# Editing a nanobody against a MYND-type domain-containing protein

The target is a MYND-type domain-containing protein from Aureoumbra lagunensis, possibly just one domain of it: MQDDADAQCNLGYCYYNGHGVEQSYETALEFYRRAADKTSMYRDSFIECYIAGCGIDAANDIKLYRVLDRKARGGCRHAREYLREKASTNAQAAYRFSRYLRSQGDALAQEYFDRARNMGLDNLRNFPICASCGNVGLDVSLCGRCRRKYFCGPACIQKAWQVHRHECSRS

The starting binder is a nanobody: DVQLVESGGGLVQPGGSLRLSCAASESIASIQIMAWYRQGPGEQRELVAVITIGGFTNYADSVKGRFTISRDNAKNMVYLLMSNLRPEDTAVYYCNRAGMDPWGQGTQVTVSS

Predicted structure:
């Protein structure tokens, strides 16, 4: 098992650098992916190769975790697990993983969003927040009447209506 | 061939710490992956820690939280800092480029009360 993973990783290295073979980034990435499939010990080797091929500076947290969120949504379990692990120490990773979980209907999405907020991520302060349930981001829309408060939909407006009706005026 | 010389092993009590070193005969600055392996008595060699050229790291579950791999490309060195050592960590430790020949002699770590 480990010998197989090491062999896949070495083939990835050979194709990445053109050692004894015609250089091929796509072939290198596939071999690195196969190594990561065999052992999580090579997961981050695959992630590093992938983000390098995308032209992403690993220091750019916003771009990095946006791309890995997209990759995870495309079914890549290595990107998903990388996001999950980084979400314990990085606010952008926690935010992006929360969005990934919401896209999957996973109830843990709110937990990871709260983690990102507690880490002081300034980006979240710029996103609309549902006035009823606290949901953040692209899942919320302005109230059609007043256009001053955001809500997930009619159910959230209904829950908040006792308070919101007193401030909801046509704009 | 890149020759790798491991050092820093020894006899240590449970709970102790050791820092293993790996000196390479050629520059490691362009080597994408460096790793530490270990082989206990009668066991197969197992991958313990991996570090990429960009500093990404992965660890075996049995050592996660206790071992730290690092590389110093300027000094041409790879390190394994081992903390809270257990008798189960007793093994010959090897530095390698993801399982490529040749292997060094390794350095013996013995954790015994």
């Amino acid at each position: 098992m480990q010998d197989d993973a090491d062999a896949q990783c070495n083939l990835g290295y050979c194709y990445y650098n053109g050692h004894g073979v015609e250089q091929s980034y796509e072939t290198a990435l596939e071999f690195y992916r196969r190594a990561a499939d065999k052992t999580s010990m090579y997961r981050d080797s695959f992630i590093e190769c992938y983000i390098a091929g995308c032209g992403i500076d690993a220091a750019n947290d916003i771009k990095l975790y946006r791309v890995l969120d997209r990759k995870a949504r495309g079914g890549c379990r290595h990107a998903r697990e990388y996001l999950r692990e980084k979400a314990s120490t990085n606010a952008q990773a926690a935010y992006r993983f929360s969005r990934y979980l919401r896209s999957q209907g996973d109830a843990l999405a709110q937990e990871y969003f709260d983690r990102a907020r507690n880490m002081g991520l300034d980006n979240l302060r710029n996103f609309p927040i549902c006035a009823s349930c606290g949901n953040v981001g692209l899942d919320v829309s302005l109230c059609g009447r007043c256009r001053r408060k955001y809500f997930c939909g009619p159910a959230c407006i209904q829950k908040a209506w006792q308070v919101h009706r007193h401030e909801c005026s046509r704009s | 061939d890149v020759q790798l010389v491991e050092s820093g092993g020894g006899l240590v009590q449970p709970g102790g710490s050791l820092r293993l070193s790996c000196a390479a005969s050629e520059s490691i600055a362009s080597i994408q992956i460096m790793a530490w392996y270990r082989q206990g008595p009668g066991e197969q060699r197992e991958l313990v820690a991996v570090i990429t050229i960009g500093g990404f790291t992965n660890y075996a579950d049995s050592v996660k939280g206790r071992f730290t791999i690092s590389r110093d490309n300027a000094k041409n060195m790879v390190y394994l800092l081992m903390s809270n050592l257990r008798p189960e960590d007793t093994a010959v430790y090897y530095c390698n480029r993801a399982g490529m020949d040749p292997w060094g002699q390794g350095t013996q770590v013995t954790v015994s009360s």

The site is mostly helical. On one side lie target D6, C9, N10, Y13, Y16 and N17, which face the nanobody's CDR1 and CDR3. On the other, a helix carrying D44, S45, E48 and I51 faces CDR2. The nanobody's framework also takes part, meeting target Q2 and D6 and the loop residues M41 and Y42. Numbering runs sequentially along each chain and follows no antibody scheme.

Every structure here is computed, and every effect comes from comparing predicted interfaces, so nothing is measured. Each mutant is built on the baseline, the best design so far, and judged against it.

## Y to I at position 59

The mutant seems to have a higher predicted affinity than the starting design. Binder Y59, in CDR2, only grazes target M41, and isoleucine does the same. Swapping an aromatic ring for a branched aliphatic chain adds no evident contact, so the gain is unexplained. I59 joins the baseline.

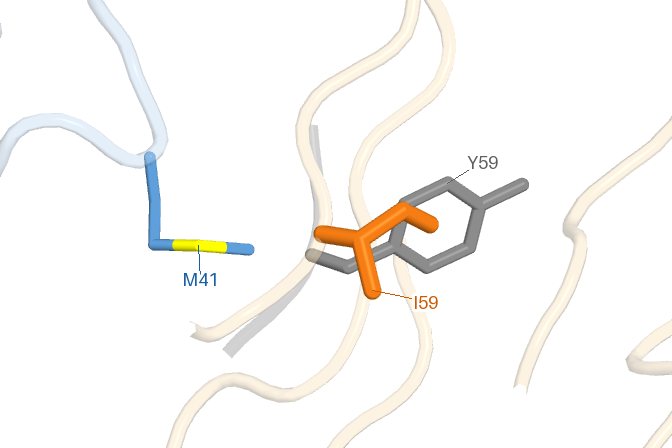
Y to I at position 59 beside target M41, with the old side chain in gray, the new one in orange and target residues in blue. Dashes in these pictures mark polar contacts in a single prediction; the description keeps to bonds found in a majority of the models.

## F to W at position 56

For this mutant, predicted binding deteriorates sharply. Binder F56, in CDR2, rests against target D44, E48, I51, A58 and Y82. With tryptophan there, the model cannot place the nanobody reliably, so there are no new contacts to read. The larger ring may not fit with its present neighbours. F56 stays.

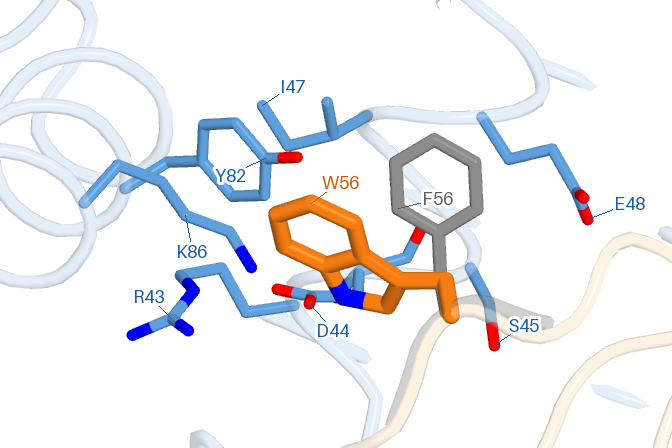
F to W at position 56, overlaid on the baseline pose, near target D44, I47, E48 and Y82.

## G to W at position 54

By the model's account, this edit likely weakens binding a great deal. Binder G54, in CDR2, hydrogen-bonds to target E48 through its backbone. Tryptophan keeps that bond and adds packing against target E48, I51, A52 and A58. The contacts alone do not explain the loss, though fitting a large ring into this loop may carry a cost. The edit is dropped.

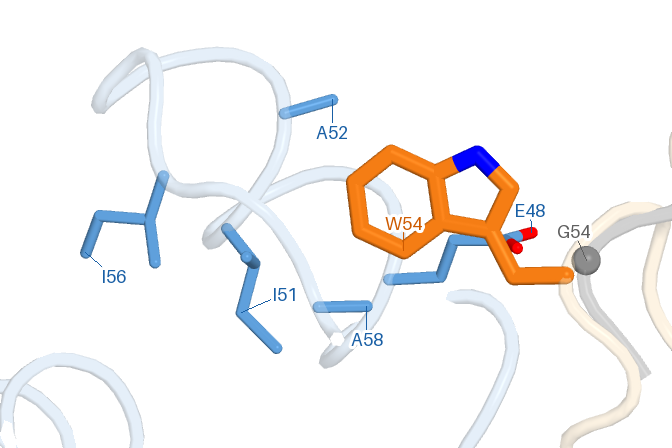
G to W at position 54, with target E48, I51, A52 and A58.

## F to I at position 56

Checked in silico, this looks like a large downgrade. The contacts of binder F56 give way to an uncertain placement of the whole nanobody. Isoleucine is hydrophobic too, but shorter and branched, and it plausibly cannot cover the surface from target D44 to Y82 as a flat ring does. The baseline is unchanged.

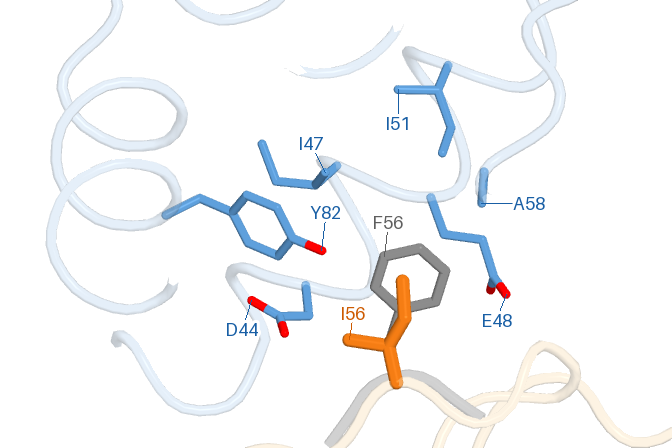
F to I at position 56, overlaid on the baseline pose, among target D44, E48, I51 and Y82.

## T to G at position 52

The predicted change in binding is a steep decrease. Binder T52, in CDR2, packs against target S45 and E48 and hydrogen-bonds to E48. Glycine has no side chain for either job, and no dependable complex emerges. Threonine probably suits this spot because it pairs a hydroxyl for the carboxylate with a methyl group for packing. T52 stays.

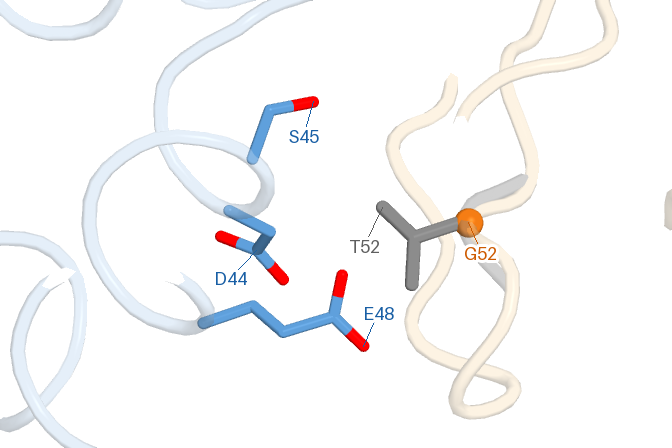
T to G at position 52, overlaid on the baseline pose, beside target D44, S45 and E48.

## Q to D at position 32, T to S at 52 and G to R at 54

Predicted affinity appears far lower than the baseline's, and the binding mode is left unresolved. Binder Q32, in CDR1, lies against target Y13 and Y16, which a shorter, charged aspartate may cover poorly. Serine at 52 keeps the hydroxyl but loses the methyl, while arginine at 54 brings bulk and charge beside target E48. No single edit can be blamed, and none is kept.

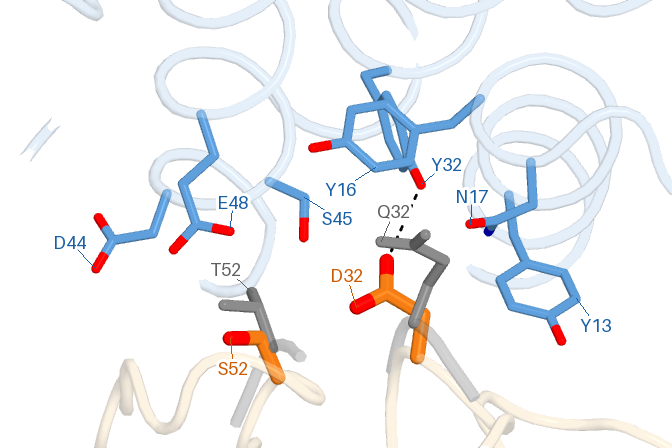
Q to D at position 32 and T to S at 52, with target Y13, Y16, S45 and E48.

## A to P at position 98

Binding probably improves for this mutant, according to the prediction. Binder A98, in CDR3, makes a backbone hydrogen bond to target N10. Proline gives that up and packs against target D6 and Y42. Elsewhere, binder Q32 gains a hydrogen bond to target N17, binder I33 gains contact with target Y32 and S45, and binder M100 leaves target N10.

Proline restricts the backbone, so it may hold CDR3 in a shape that also seats CDR1 better. P98 joins I59 in the baseline.

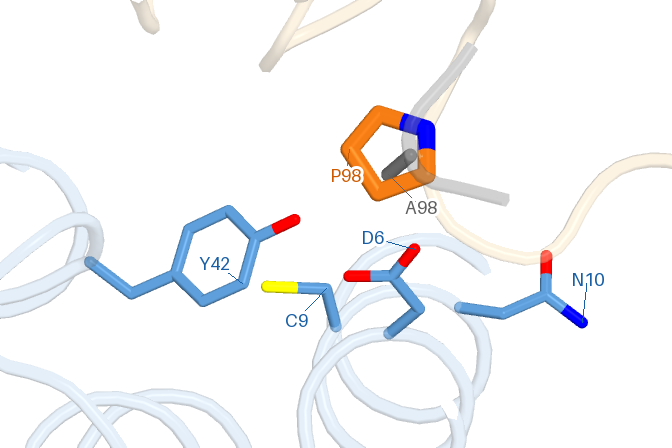
A to P at position 98, with target D6, C9, N10 and Y42.

## S to R at position 30, I to R at 33 and R to K at 97

The model suggests that these edits greatly diminish binding, and it finds no convincing arrangement of the pair. In the baseline, binder S30 only brushes target Y13 and N17, but binder I33 nestles against target C9, Y32 and S45. A long, charged arginine seems ill suited to that uncharged patch. Binder R97 hydrogen-bonds to target N10 and lies against Y13, and lysine lacks its flat guanidinium group. These effects cannot be separated, and all three edits are discarded.

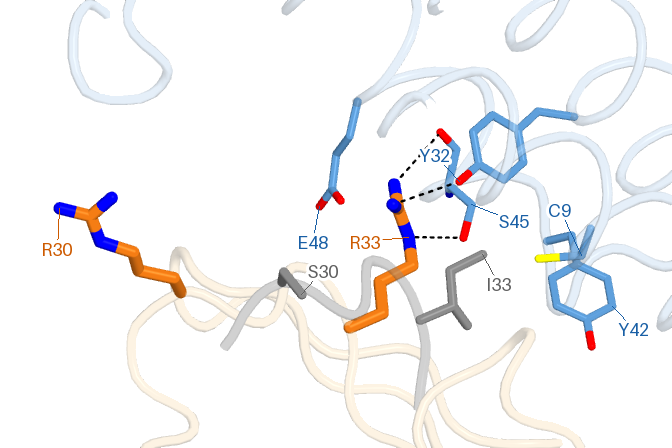
I to R at position 33 and S to R at 30, with target C9, Y32, Y42 and S45.

## T to N at position 52, F to Y at 56 and G to Y at 99

In silico, this combination looks like a major step down, with no trustworthy complex. Asparagine changes the geometry that binder position 52 offers target E48. Tyrosine at 56 adds a hydroxyl to a ring already in close contact with the target. Tyrosine at 99 puts bulk where glycine just skims target D6 and N10. Any of these could be responsible, and the baseline stands.

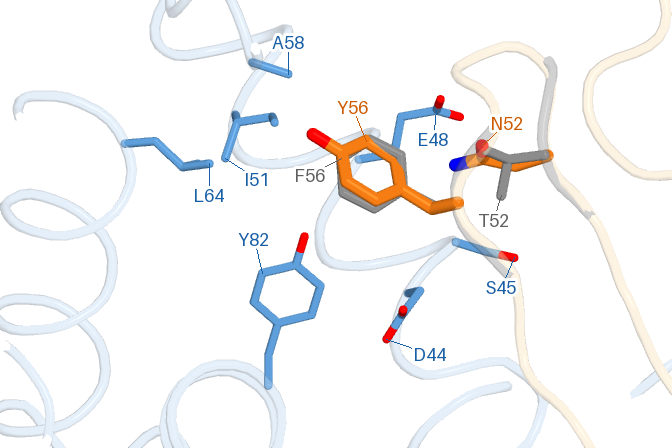
F to Y at position 56 and T to N at 52, overlaid on the baseline pose, near target D44, S45, E48, I51 and Y82.

## I to V at position 31, G to H at 54 and R to L at 97

The computed effect on binding is a decrease. Binder position 31 stays at the fringe of target Y13. Histidine at 54 keeps the backbone bond to target E48 and adds packing and further hydrogen bonding there, while binder P98 picks up target C9. Leucine at 97, however, makes no lasting contact, so arginine's hold on target N10 and Y13 is gone. That loss is a plausible cause, although it is not tested alone. The edits are dropped.

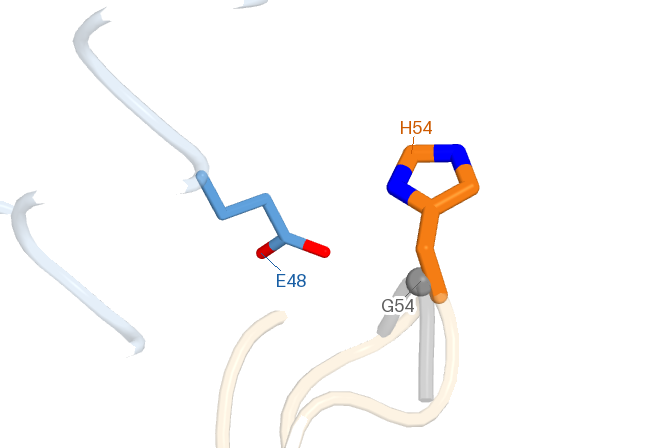
G to H at position 54, beside target E48.

## I to P at position 33, N to F at 58 and R to K at 97

This mutant's modelled affinity seems much lower, and its position on the target is uncertain. Binder N58, in CDR2, packs against target M41 and D44 and hydrogen-bonds to both the backbone and side chain of D44. Phenylalanine's ring cannot make those bonds. Proline at 33 may distort CDR1, and lysine at 97 may not reproduce arginine's contacts. The cause remains open, and nothing is carried forward.

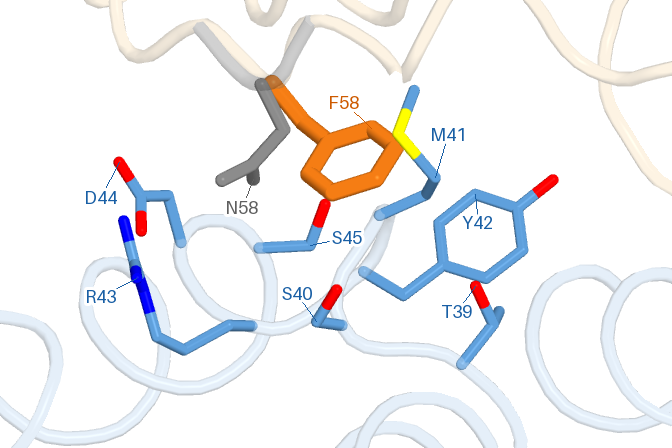
N to F at position 58, overlaid on the baseline pose, near target M41, Y42 and D44.

## Q to D at position 32, T to S at 52 and T to E at 57

Here binding is predicted to deteriorate severely, again without a settled complex. Binder Q32 now packs against target Y16 and hydrogen-bonds to N17, which aspartate may be too short to reach. Binder T57 has only glancing contact with target D44, but glutamate would bring like charges together. The edits at 32 and 52 have now fared badly together twice, which casts suspicion on the pair without isolating either. The baseline holds.

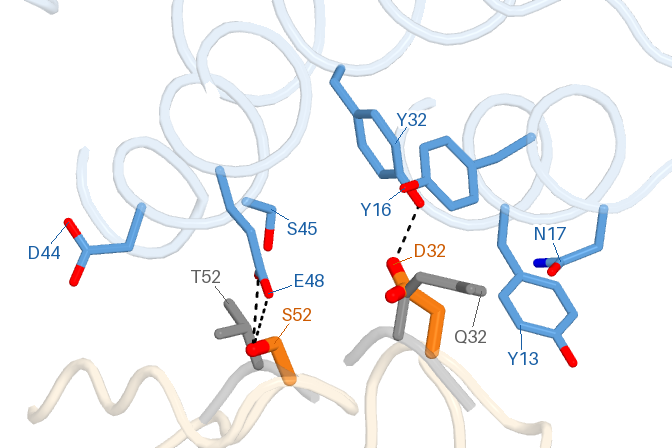
Q to D at position 32 and T to S at 52, with target Y16, N17, S45 and E48.

## G to H at position 54, N to H at 58 and P to V at 98

Going by the model, these edits likely cut binding drastically, leaving no credible placement. Histidine at 54 sat beside target E48 in an earlier mutant, so suspicion leans toward the other edits. Histidine at 58 may miss asparagine's hydrogen bonds to target D44, and valine at 98 removes proline's backbone restraint near target D6 and Y42. None is retained.

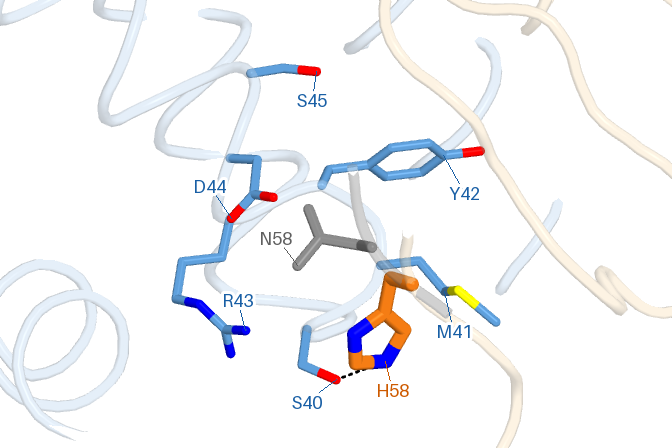
N to H at position 58, near target M41, Y42 and D44.

## G to W at position 54, with P98 present

Checked computationally on this baseline, the edit looks like a downgrade, though a milder one than before. Binder W54 again keeps the backbone bond and covers target E48, I51, A52 and A58. Binder T52 gains contact with target D44, but binder F56 loses target I51 and A58, and binder N58 loses its bond to the backbone of D44. The rings at 54 and 56 appear to compete for the same surface. G54 stays.

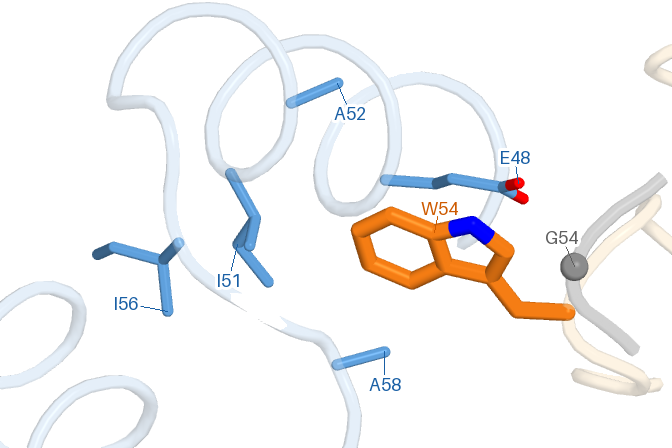
G to W at position 54, with target E48, I51, A52 and A58.

## I to L at position 53, G to W at 54 and F to W at 56

The predicted change in binding is an increase. Binder I53 scarcely meets target E48, whereas L53 hydrogen-bonds to it through the backbone. Binder W54 keeps its own backbone bond and covers target E48, I51, A52 and A58. Binder W56 keeps target D44, E48 and Y82, and trades I51 and A58 for I47. Further away, binder I33, L47 and P98 gain target Y42, Q2 and C9 respectively, while a salt bridge from binder K64 to target E85 is lost.

Each tryptophan lowered predicted binding when tried alone, yet here they seem to divide the surface between them, perhaps helped by leucine adjusting the loop. The credit belongs to the combination, and all three edits are kept.

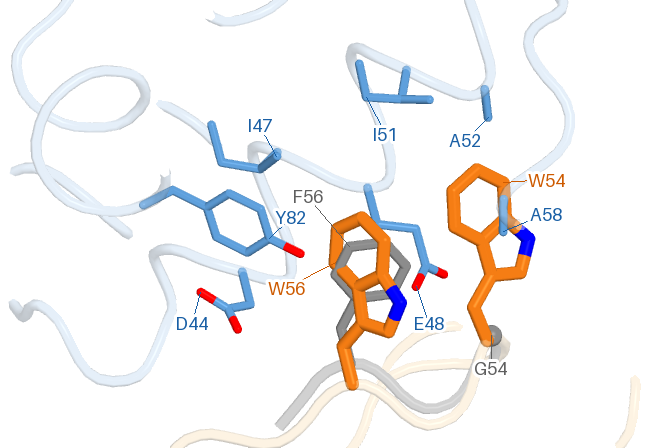
F to W at position 56 and G to W at 54, with target D44, I47, E48, I51, A52, A58 and Y82.

## The resulting design

The best design carries L53, W54, W56, I59 and P98. Its interface is modelled with confidence, and it is predicted to bind far better than the starting nanobody.

Its sequence is: DVQLVESGGGLVQPGGSLRLSCAASESIASIQIMAWYRQGPGEQRELVAVITLWGWTNIADSVKGRFTISRDNAKNMVYLLMSNLRPEDTAVYYCNRPGMDPWGQGTQVTVSS

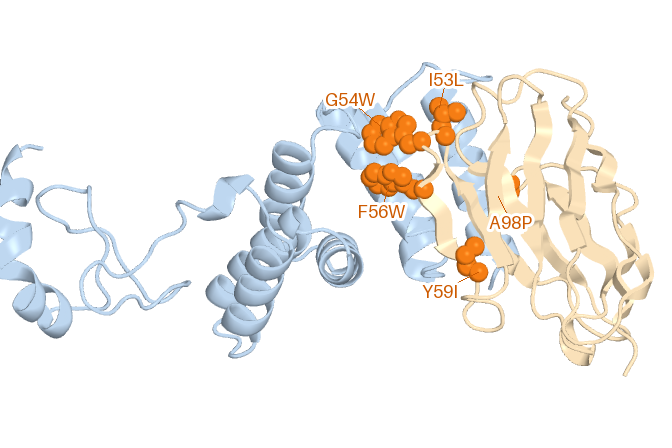
The whole final complex, with the target in pale blue, the binder in pale orange and the side chains that differ from the start as orange spheres.

## What this target wants from a binder

The predictions favor a CDR2 built around target E48, with threonine at binder position 52 and backbone hydrogen bonds from 53 and 54. They favor an aromatic ring at 56, against target D44 and Y82, and tryptophans at 54 and 56 only as a set with L53. Isoleucine at 59 is preferred to tyrosine, for reasons the contacts do not reveal.

In CDR3, they favor proline at 98, against target D6, C9 and Y42. The better designs also keep binder R97 at target N10 and Y13, Q32 at Y16 and N17, hydrophobic I33 near C9 and Y42, and N58 at D44, although these are only ever changed alongside other edits. Binder Y37, R45, L47 and V50 meet target Q2, D6, M41 and Y42 and remain untested.

The predictions argue against removing the side chain at 52, putting isoleucine at 56 or adding either tryptophan alone. More tentatively, they discourage new charges in CDR1 and replacing N58 or R97. Extra contacts at one position do not ensure better predicted binding, so neighbouring residues are best judged together.